Scientist: The target is a RidA family protein from Gammaproteobacteria: MTAAAQDQVFWFDHTRPLFEPLGCVDARRRGRWVFVSAQAGIDVQLVALDGLAMQADRAFSQLKAAYAAVGGDSSAVCQLTVYVNTGLLEAPLTEASDVIFGSWKSNFPGSPATGALVGAQMFGIPRLLLEIQCIGRALGG

The starting design is a 73-residue minibinder: SDREEFKRLAAENPEFMEKIAKVPDPYARELFELLVIRFKALKKKNGGDAKKAAKQTLKLGIEMLSGYLKSQQ

Predicted structure:
Amino acid sequence: MTAAAQDQVFWFDHTRPLFEPLGCVDARRRGRWVFVSAQAGIDVQLVALDGLAMQADRAFSQLKAAYAAVGGDSSAVCQLTVYVNTGLLEAPLTEASDVIFGSWKSNFPGSPATGALVGAQMFGIPRLLLEIQCIGRALGG
Amino acid sequence: SDREEFKRLAAENPEFMEKIAKVPDPYARELFELLVIRFKALKKKNGGDAKKAAKQTLKLGIEMLSGYLKSQQ
Repeated sequence: MTAAAQDQVFWFDHTRPLFEPLGCVDARRRGRWVFVSAQAGIDVQLVALDGLAMQADRAFSQLKAAYAAVGGDSSAVCQLTVYVNTGLLEAPLTEASDVIFGSWKSNFPGSPATGALVGAQMFGIPRLLLEIQCIGRALGG
Repeated sequence: SDREEFKRLAAENPEFMEKIAKVPDPYARELFELLVIRFKALKKKNGGDAKKAAKQTLKLGIEMLSGYLKSQQ
């Protein structure tokens, strides 16, 4: 087995100070599997973007970039988990879920995955409304 | 406790104290908890060197505070 080619880790420059001290990475590839830590709708200065729609789009974009950074094709994603900060939502959950699932469908068109939308009390970056993690295959098929 | 130790070391940093005083209390509390977690982990990695761990942790805190304050302009 070529362990180096099949076991890759990745940090974004801006999130490395958040993850590395805790022994966490933004993404890891182990053989044919890709694991992406929860990604958030933050800018490169670690400030949460304004509003759920912008945060969701940014979080999905970051998730796809981290997936690709370890040699994956995010069309091969198998499971998505979205954590929603229900304590900070200003709209009903049904409206929030429409925004989140709309961004999900836009970012992963035609590639169904298992998933969950979980209400949570998030700690960490202030004003953070959601985080998104995933598990999937490295390559489609 | 690591929390109280970090609090003492953070209080010795004028730039951090100046910036954290400019943000709302709920923001400061959430950020402080994020930093304590990293301080604890970094102190362990640094063989118990709390001053080194605090320096690393406060650099992150100052960067995050600076980003937030800039976003409020």

How does it sit on the target?

Colleague: The structures and effects are all model predictions, untested by experiment. On binder helix 3, Tyr27 and Glu30 rest against target Pro126, and Leu34 meets target Leu18, Gly124 and Ile125. Binder Ile37, Arg38 and Leu42 cover a helical patch formed by target Leu18, Pro21 and Leu22. On binder helix 4, Leu60 meets target Pro17 and Leu18, and Met64 meets target Leu46. This is our first template, the best design so far, on which mutations are made.

Scientist: Does the variant with lysines 7 and 45 to glutamate lose affinity for the target?

Colleague: Yes, predicted affinity falls sharply, and no reliable binding pose emerges. Neither lysine, on helices 1 and 3, steadily touches the target, so contacts don't explain it. The two charge reversals may disturb the binder's electrostatics.

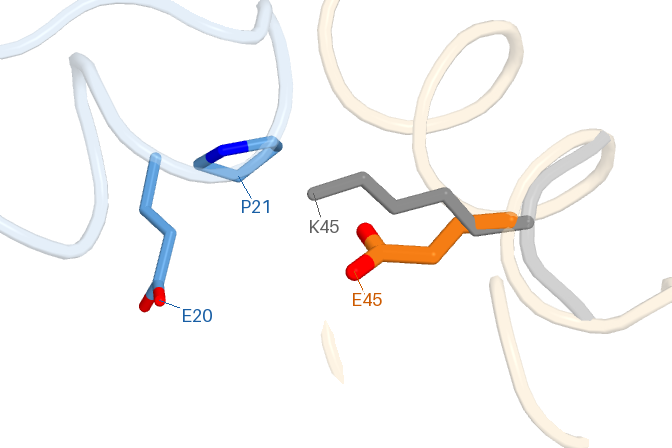
Binder lysine 45 to glutamate, overlaid on the template's pose near target Glu20 and Pro21, with the old side chain gray, the new one orange and target residues blue. Only one of the repeated predictions is pictured each time, with dashes for its possible hydrogen bonds; the description keeps to bonds found in a majority of the models.

Scientist: Does glycine 67 to serine, with serine 71 to tryptophan, favour binding or disfavour it?

Colleague: It strongly disfavours predicted binding. On helix 4, Gly67 grazes target Gln45 and Val47, and Ser71 grazes that same valine. The variant cannot be placed with confidence, perhaps because there is little room for larger side chains beside this loop.

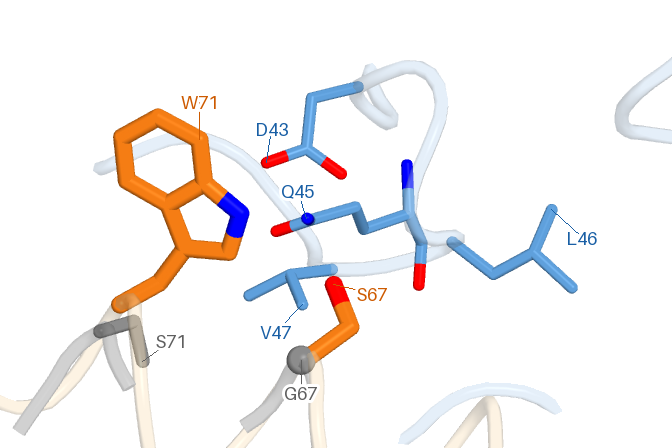
Glycine 67 to serine and serine 71 to tryptophan, overlaid near target Asp43, Gln45, Leu46 and Val47.

Scientist: Is the tyrosine 27 to isoleucine variant a stronger binder?

Colleague: No, it's predicted to be much weaker. Tyr27 lies against target Pro126, and aromatic rings pair well with proline. With isoleucine the pose is uncertain, possibly because a short, branched side chain cannot replace that flat face.

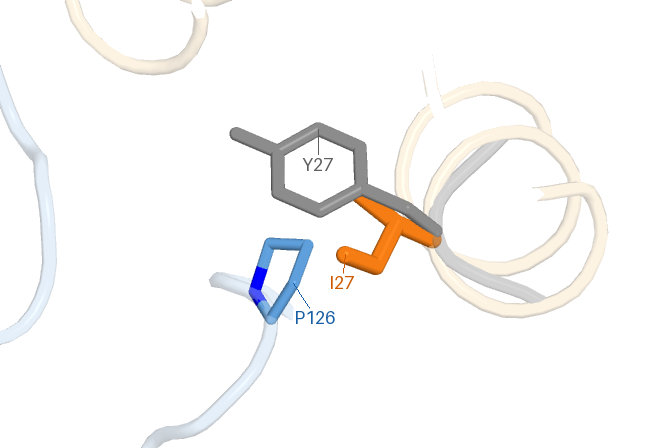
Tyrosine 27 to isoleucine, overlaid near target Pro126.

Scientist: Should isoleucine 37 to valine, with arginine 38 to phenylalanine, be considered a gain-of-binding variant?

Colleague: No, it loses binding in the model. Ile37 touches target Leu22, while Arg38 lies along target Leu18, Pro21 and Leu22 and hydrogen-bonds to the Leu18 backbone. The variant has no dependable pose, and either the shorter valine or the rigid ring could be responsible.

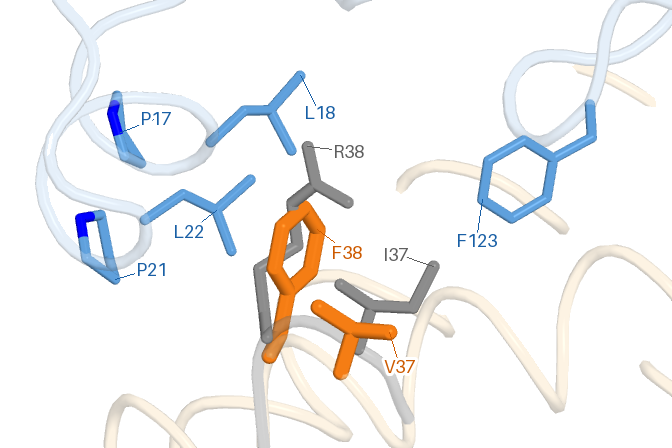
Isoleucine 37 to valine and arginine 38 to phenylalanine, with target Leu18, Pro21, Leu22 and Phe123.

Scientist: Does the variant with glutamate 12 to glutamine and arginine 38 to leucine lose affinity?

Colleague: No, it gains predicted affinity and becomes the template. Position 12 has no steady target contact either way. Leu38 gives up arginine's hydrogen bond and keeps only target Pro21, while binder Ala41 picks up target Leu22. Leucine plausibly suits this nonpolar patch better than a charged residue, though the two mutations aren't separated.

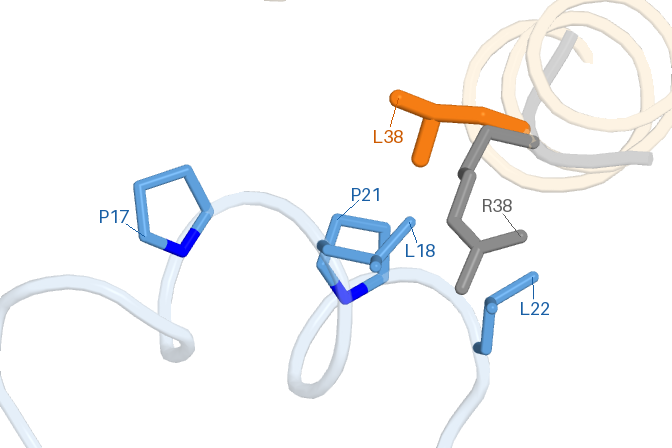
Arginine 38 to leucine, with target Pro17, Leu18, Pro21 and Leu22.

Scientist: Does tyrosine 27 to leucine favour binding or disfavour it?

Colleague: Disfavours it, by prediction. In this template Tyr27 reaches target Pro126 and Arg127, whereas leucine reaches only the proline. Hydrophobicity alone seems insufficient here.

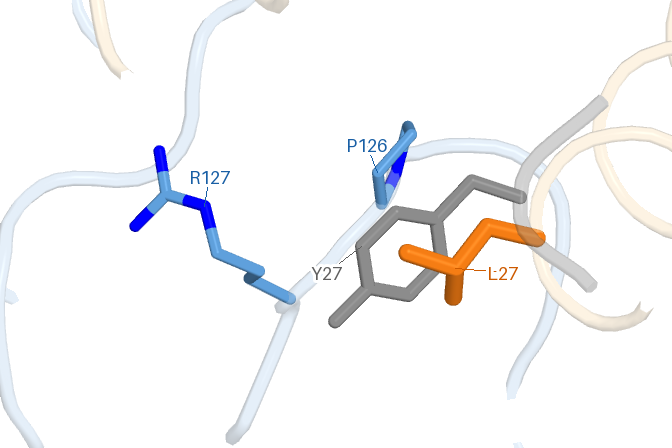
Tyrosine 27 to leucine, with target Pro126 and Arg127.

Scientist: Is the variant with leucine 31 to threonine and leucine 60 to isoleucine a stronger binder?

Colleague: No, it's computed to be far weaker, with no settled pose. Leu31 only brushes target Gly124, while Leu60 sits against target Pro17 and Leu18. Both replacements branch next to the backbone, which may strain the helices or alter their packing.

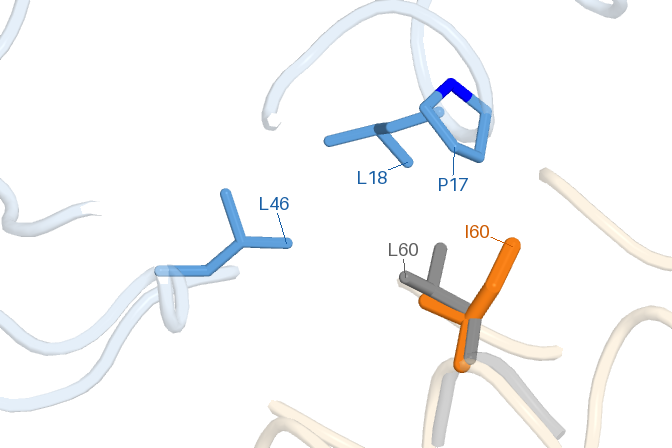
Leucine 60 to isoleucine, with target Pro17, Leu18 and Leu46.

Scientist: Should leucine 60 to asparagine, with methionine 64 to phenylalanine, count as a gain of binding?

Colleague: No, as a large predicted loss. The original pair covers target Pro17, Leu18 and Leu46, and the variant's placement is unreliable. Asparagine brings a polar amide to a greasy surface, and phenylalanine lacks methionine's flexibility; either might spoil the fit.

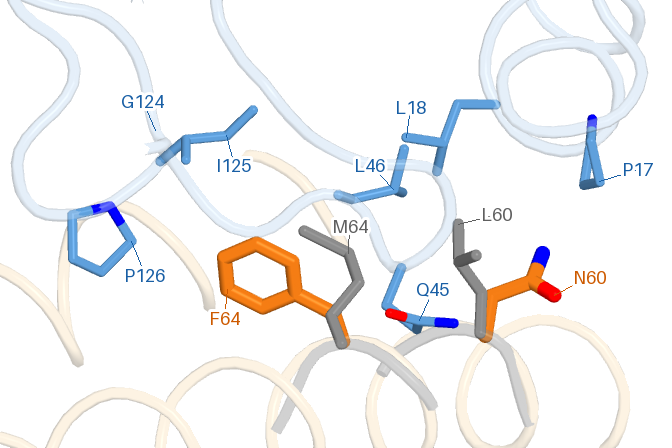
Leucine 60 to asparagine and methionine 64 to phenylalanine, with target Pro17, Leu18, Leu46 and Ile125.

Scientist: Does the variant with glutamate 33 to glutamine and glutamate 63 to lysine lose affinity?

Colleague: Yes, much of the predicted affinity is lost, along with a clear pose. Neither glutamate, on helices 3 and 4, steadily touches the target, so the contacts offer no explanation.

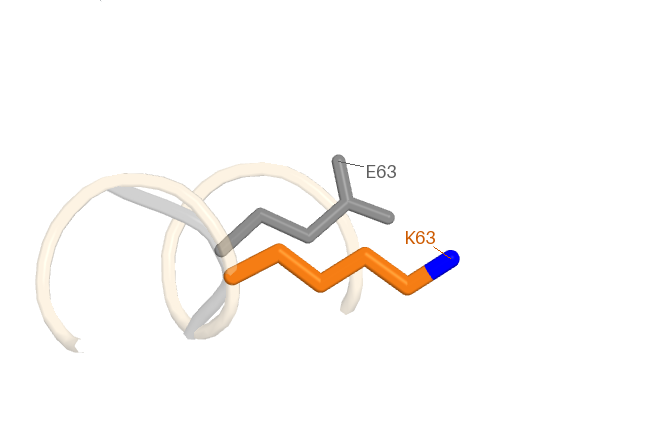
Glutamate 63 to lysine, overlaid on the template's pose, with no target residue close enough to draw.

Scientist: Does glutamine 12 back to glutamate, with glutamate 63 to lysine, favour binding or disfavour it?

Colleague: It strongly disfavours modelled binding. Again neither original residue holds a steady target contact, and the variant's pose is uncertain. Suspicion falls on Lys63, which both variants share.

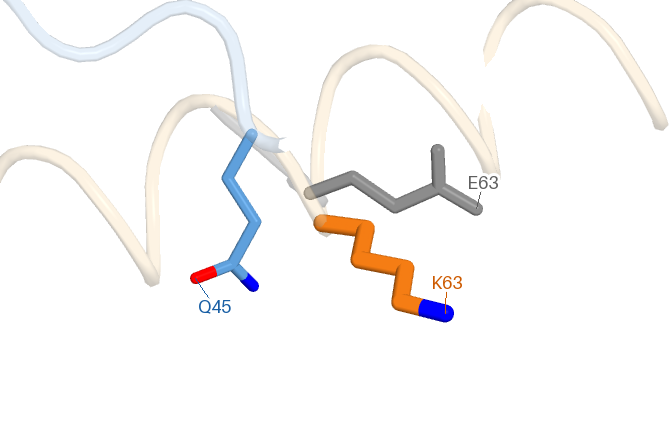
Glutamate 63 to lysine, overlaid near target Gln45.

Scientist: Is the valine 36 to phenylalanine variant a stronger binder?

Colleague: Yes, it's predicted to be far stronger, and it becomes the template. Neither side chain at this helix 3 position steadily touches the target. Elsewhere, binder Glu30, Leu34 and Leu60 gain contacts with target Pro126, Ile125 and Leu46, respectively, while binder Ala41 loses target Leu22. The larger ring may act indirectly, by adjusting how the binder's helices pack.

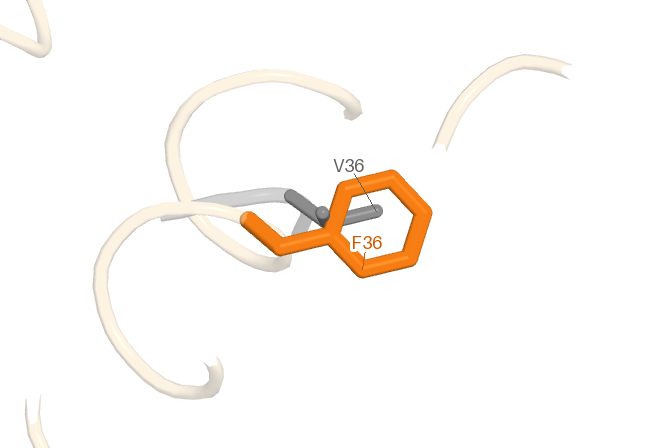
Valine 36 to phenylalanine, with no target residue close enough to draw.

Scientist: Should glutamate 63 to lysine alone be considered a gain-of-binding variant?

Colleague: No, predicted binding drops steeply. Glu63 only skims target Gln45, yet lysine leaves no trustworthy pose. This mutation is harmful by itself, perhaps through its positive charge, since so light a contact explains little.

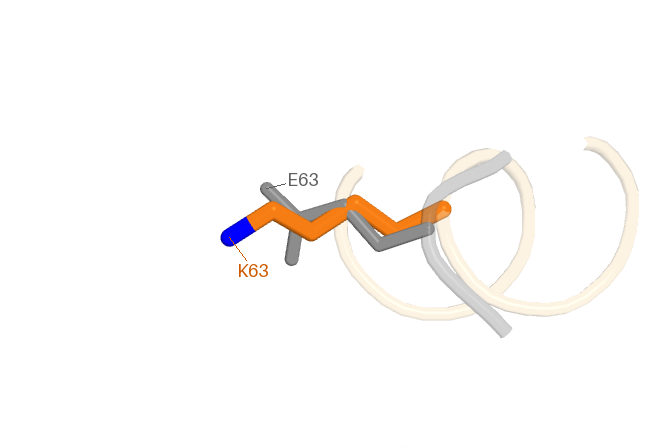
Glutamate 63 to lysine, with no target residue within drawing range.

Scientist: Does the variant with isoleucine 37 to glutamate and methionine 64 to tryptophan lose affinity?

Colleague: Yes, the computed loss is large, and the pose is unresolved. In this template Ile37 meets target Phe123, and Met64 meets target Leu46. A new charge or a bulky ring could upset these nonpolar contacts, and this variant can't tell us which.

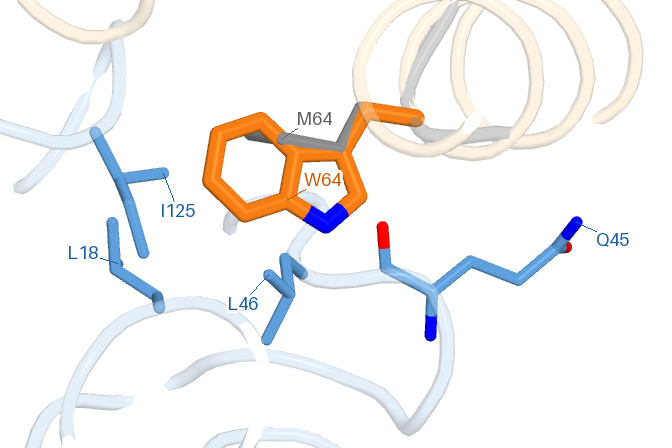
Methionine 64 to tryptophan, overlaid near target Leu18, Gln45, Leu46 and Ile125.

Scientist: Does leucine 34 to arginine, with leucine 38 to valine, favour binding or disfavour it?

Colleague: Disfavours it heavily in the model, which finds no convincing pose. Leu34 nestles among target Leu18, Gly124 and Ile125, and Leu38 touches target Leu18 and Pro21. Arginine would probably bury a charge mid-interface, and valine may fall short of its partners.

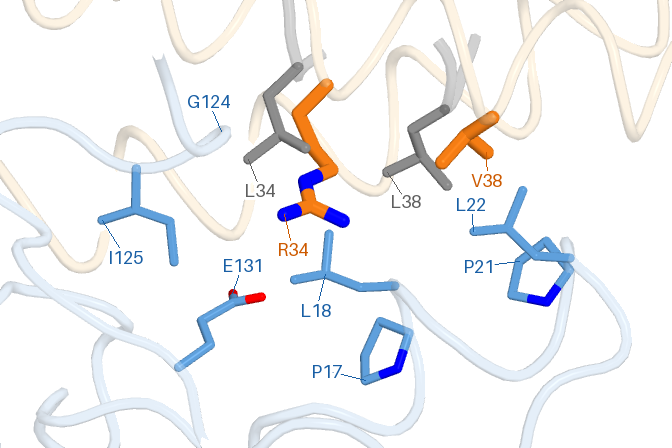
Leucine 34 to arginine and leucine 38 to valine, with target Leu18, Pro21, Gly124 and Ile125.

Scientist: Is the tyrosine 27 to phenylalanine variant a stronger binder?

Colleague: No, it's expected to be weaker. Both rings lie against target Pro126 and Arg127, so the contacts don't account for the difference. Tyrosine's hydroxyl apparently contributes, though no hydrogen bond to the target is evident.

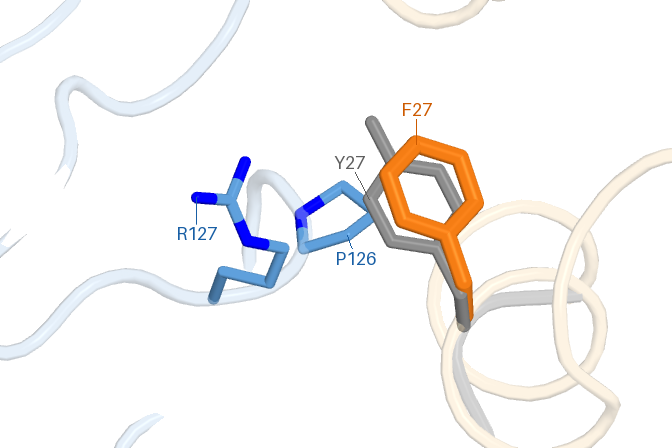
Tyrosine 27 to phenylalanine, with target Pro126 and Arg127.

Scientist: Should isoleucine 37 to glutamate, with glutamate 63 to methionine, be considered a gain-of-binding variant?

Colleague: Yes, it gains predicted binding and becomes the template. Position 37 loses target Phe123 and merely brushes target Leu22. Where Glu63 only skims target Gln45, Met63 makes a backbone hydrogen bond to it and lies against both it and target Leu46. That suggests methionine drives the gain, though it isn't isolated. Glu37 is tolerated here, which points toward Trp64 as the problem in their earlier pairing.

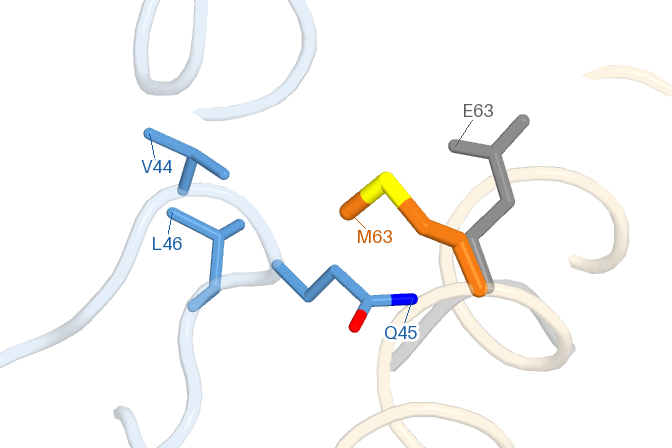
Glutamate 63 to methionine, with target Val44, Gln45 and Leu46.

Scientist: Does the variant with glutamate 37 to aspartate and methionine 64 to isoleucine lose affinity?

Colleague: Yes, predicted affinity falls a long way. Either acid at 37 just grazes target Leu22. Met64 spans target Leu46 and Ile125, while isoleucine keeps only Leu46. Losing that bridge between two loops is a plausible cause, although aspartate also suits helices less well than glutamate.

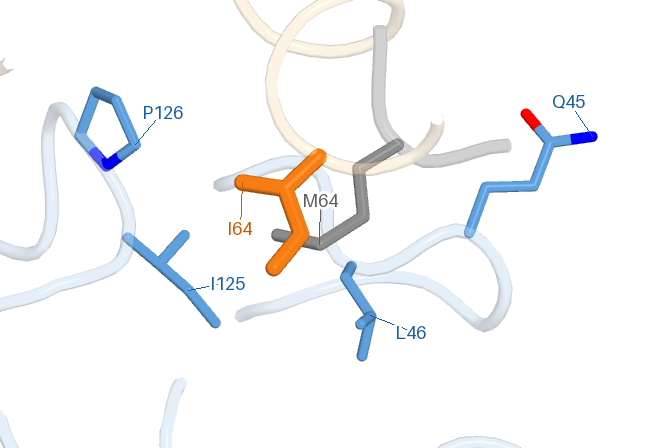
Methionine 64 to isoleucine, with target Gln45, Leu46, Ile125 and Pro126.

Scientist: Does leucine 38 to methionine favour binding or disfavour it?

Colleague: It disfavours predicted binding. Leu38 sits against target Leu18 and Pro21, whereas methionine makes only glancing contact with target Pro17, Leu18 and Leu22. Leucine's compact, forked shape seems to match this patch better.

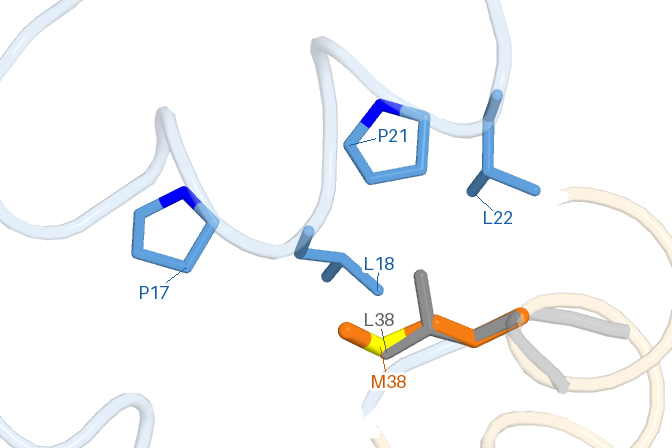
Leucine 38 to methionine, with target Pro17, Leu18, Pro21 and Leu22.

Scientist: Which design is best overall?

Colleague: The current template, which carries glutamate 12 to glutamine, valine 36 to phenylalanine, isoleucine 37 to glutamate, arginine 38 to leucine and glutamate 63 to methionine. It is predicted to bind far better than the start, with a confidently modelled interface. Its sequence is: SDREEFKRLAAQNPEFMEKIAKVPDPYARELFELLFELFKALKKKNGGDAKKAAKQTLKLGIMMLSGYLKSQQ

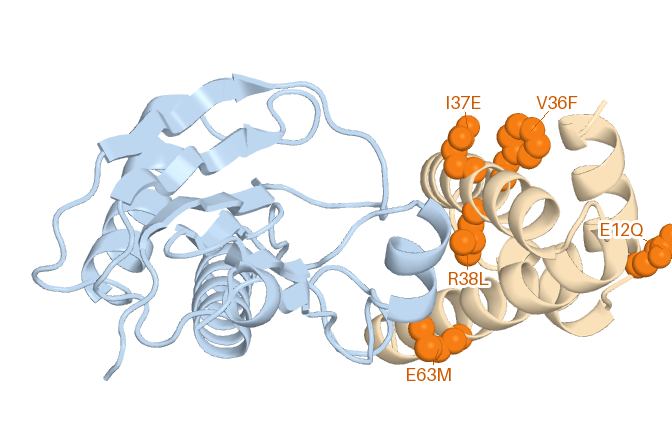
The whole final complex, with the target pale blue, the binder pale orange and side chains that differ from the start as orange spheres.

Scientist: What does this target want from a binder?

Colleague: The predictions favour a largely nonpolar face across two helices. On binder helix 3, they favour tyrosine at 27 against target Pro126 and Arg127, leucine at 34 against target Leu18, Gly124 and Ile125, and leucine at 38 against target Leu18 and Pro21. Binder Glu30, Ala41 and Leu42 add contacts, while phenylalanine at 36 seems to help indirectly.

On helix 4, they favour leucine at 60 and flexible methionines at 63 and 64, all gathered around target Leu46, with binder Tyr68 against target Val47 and Arg127.

They argue against lysine at 63, methionine at 38, and isoleucine, leucine or even phenylalanine at 27. Less certainly, because those mutations come in pairs, they disfavour charge at 34, asparagine or isoleucine at 60, rings or branching at 64, added bulk at 67 and 71, and reversed charges at 7 and 45.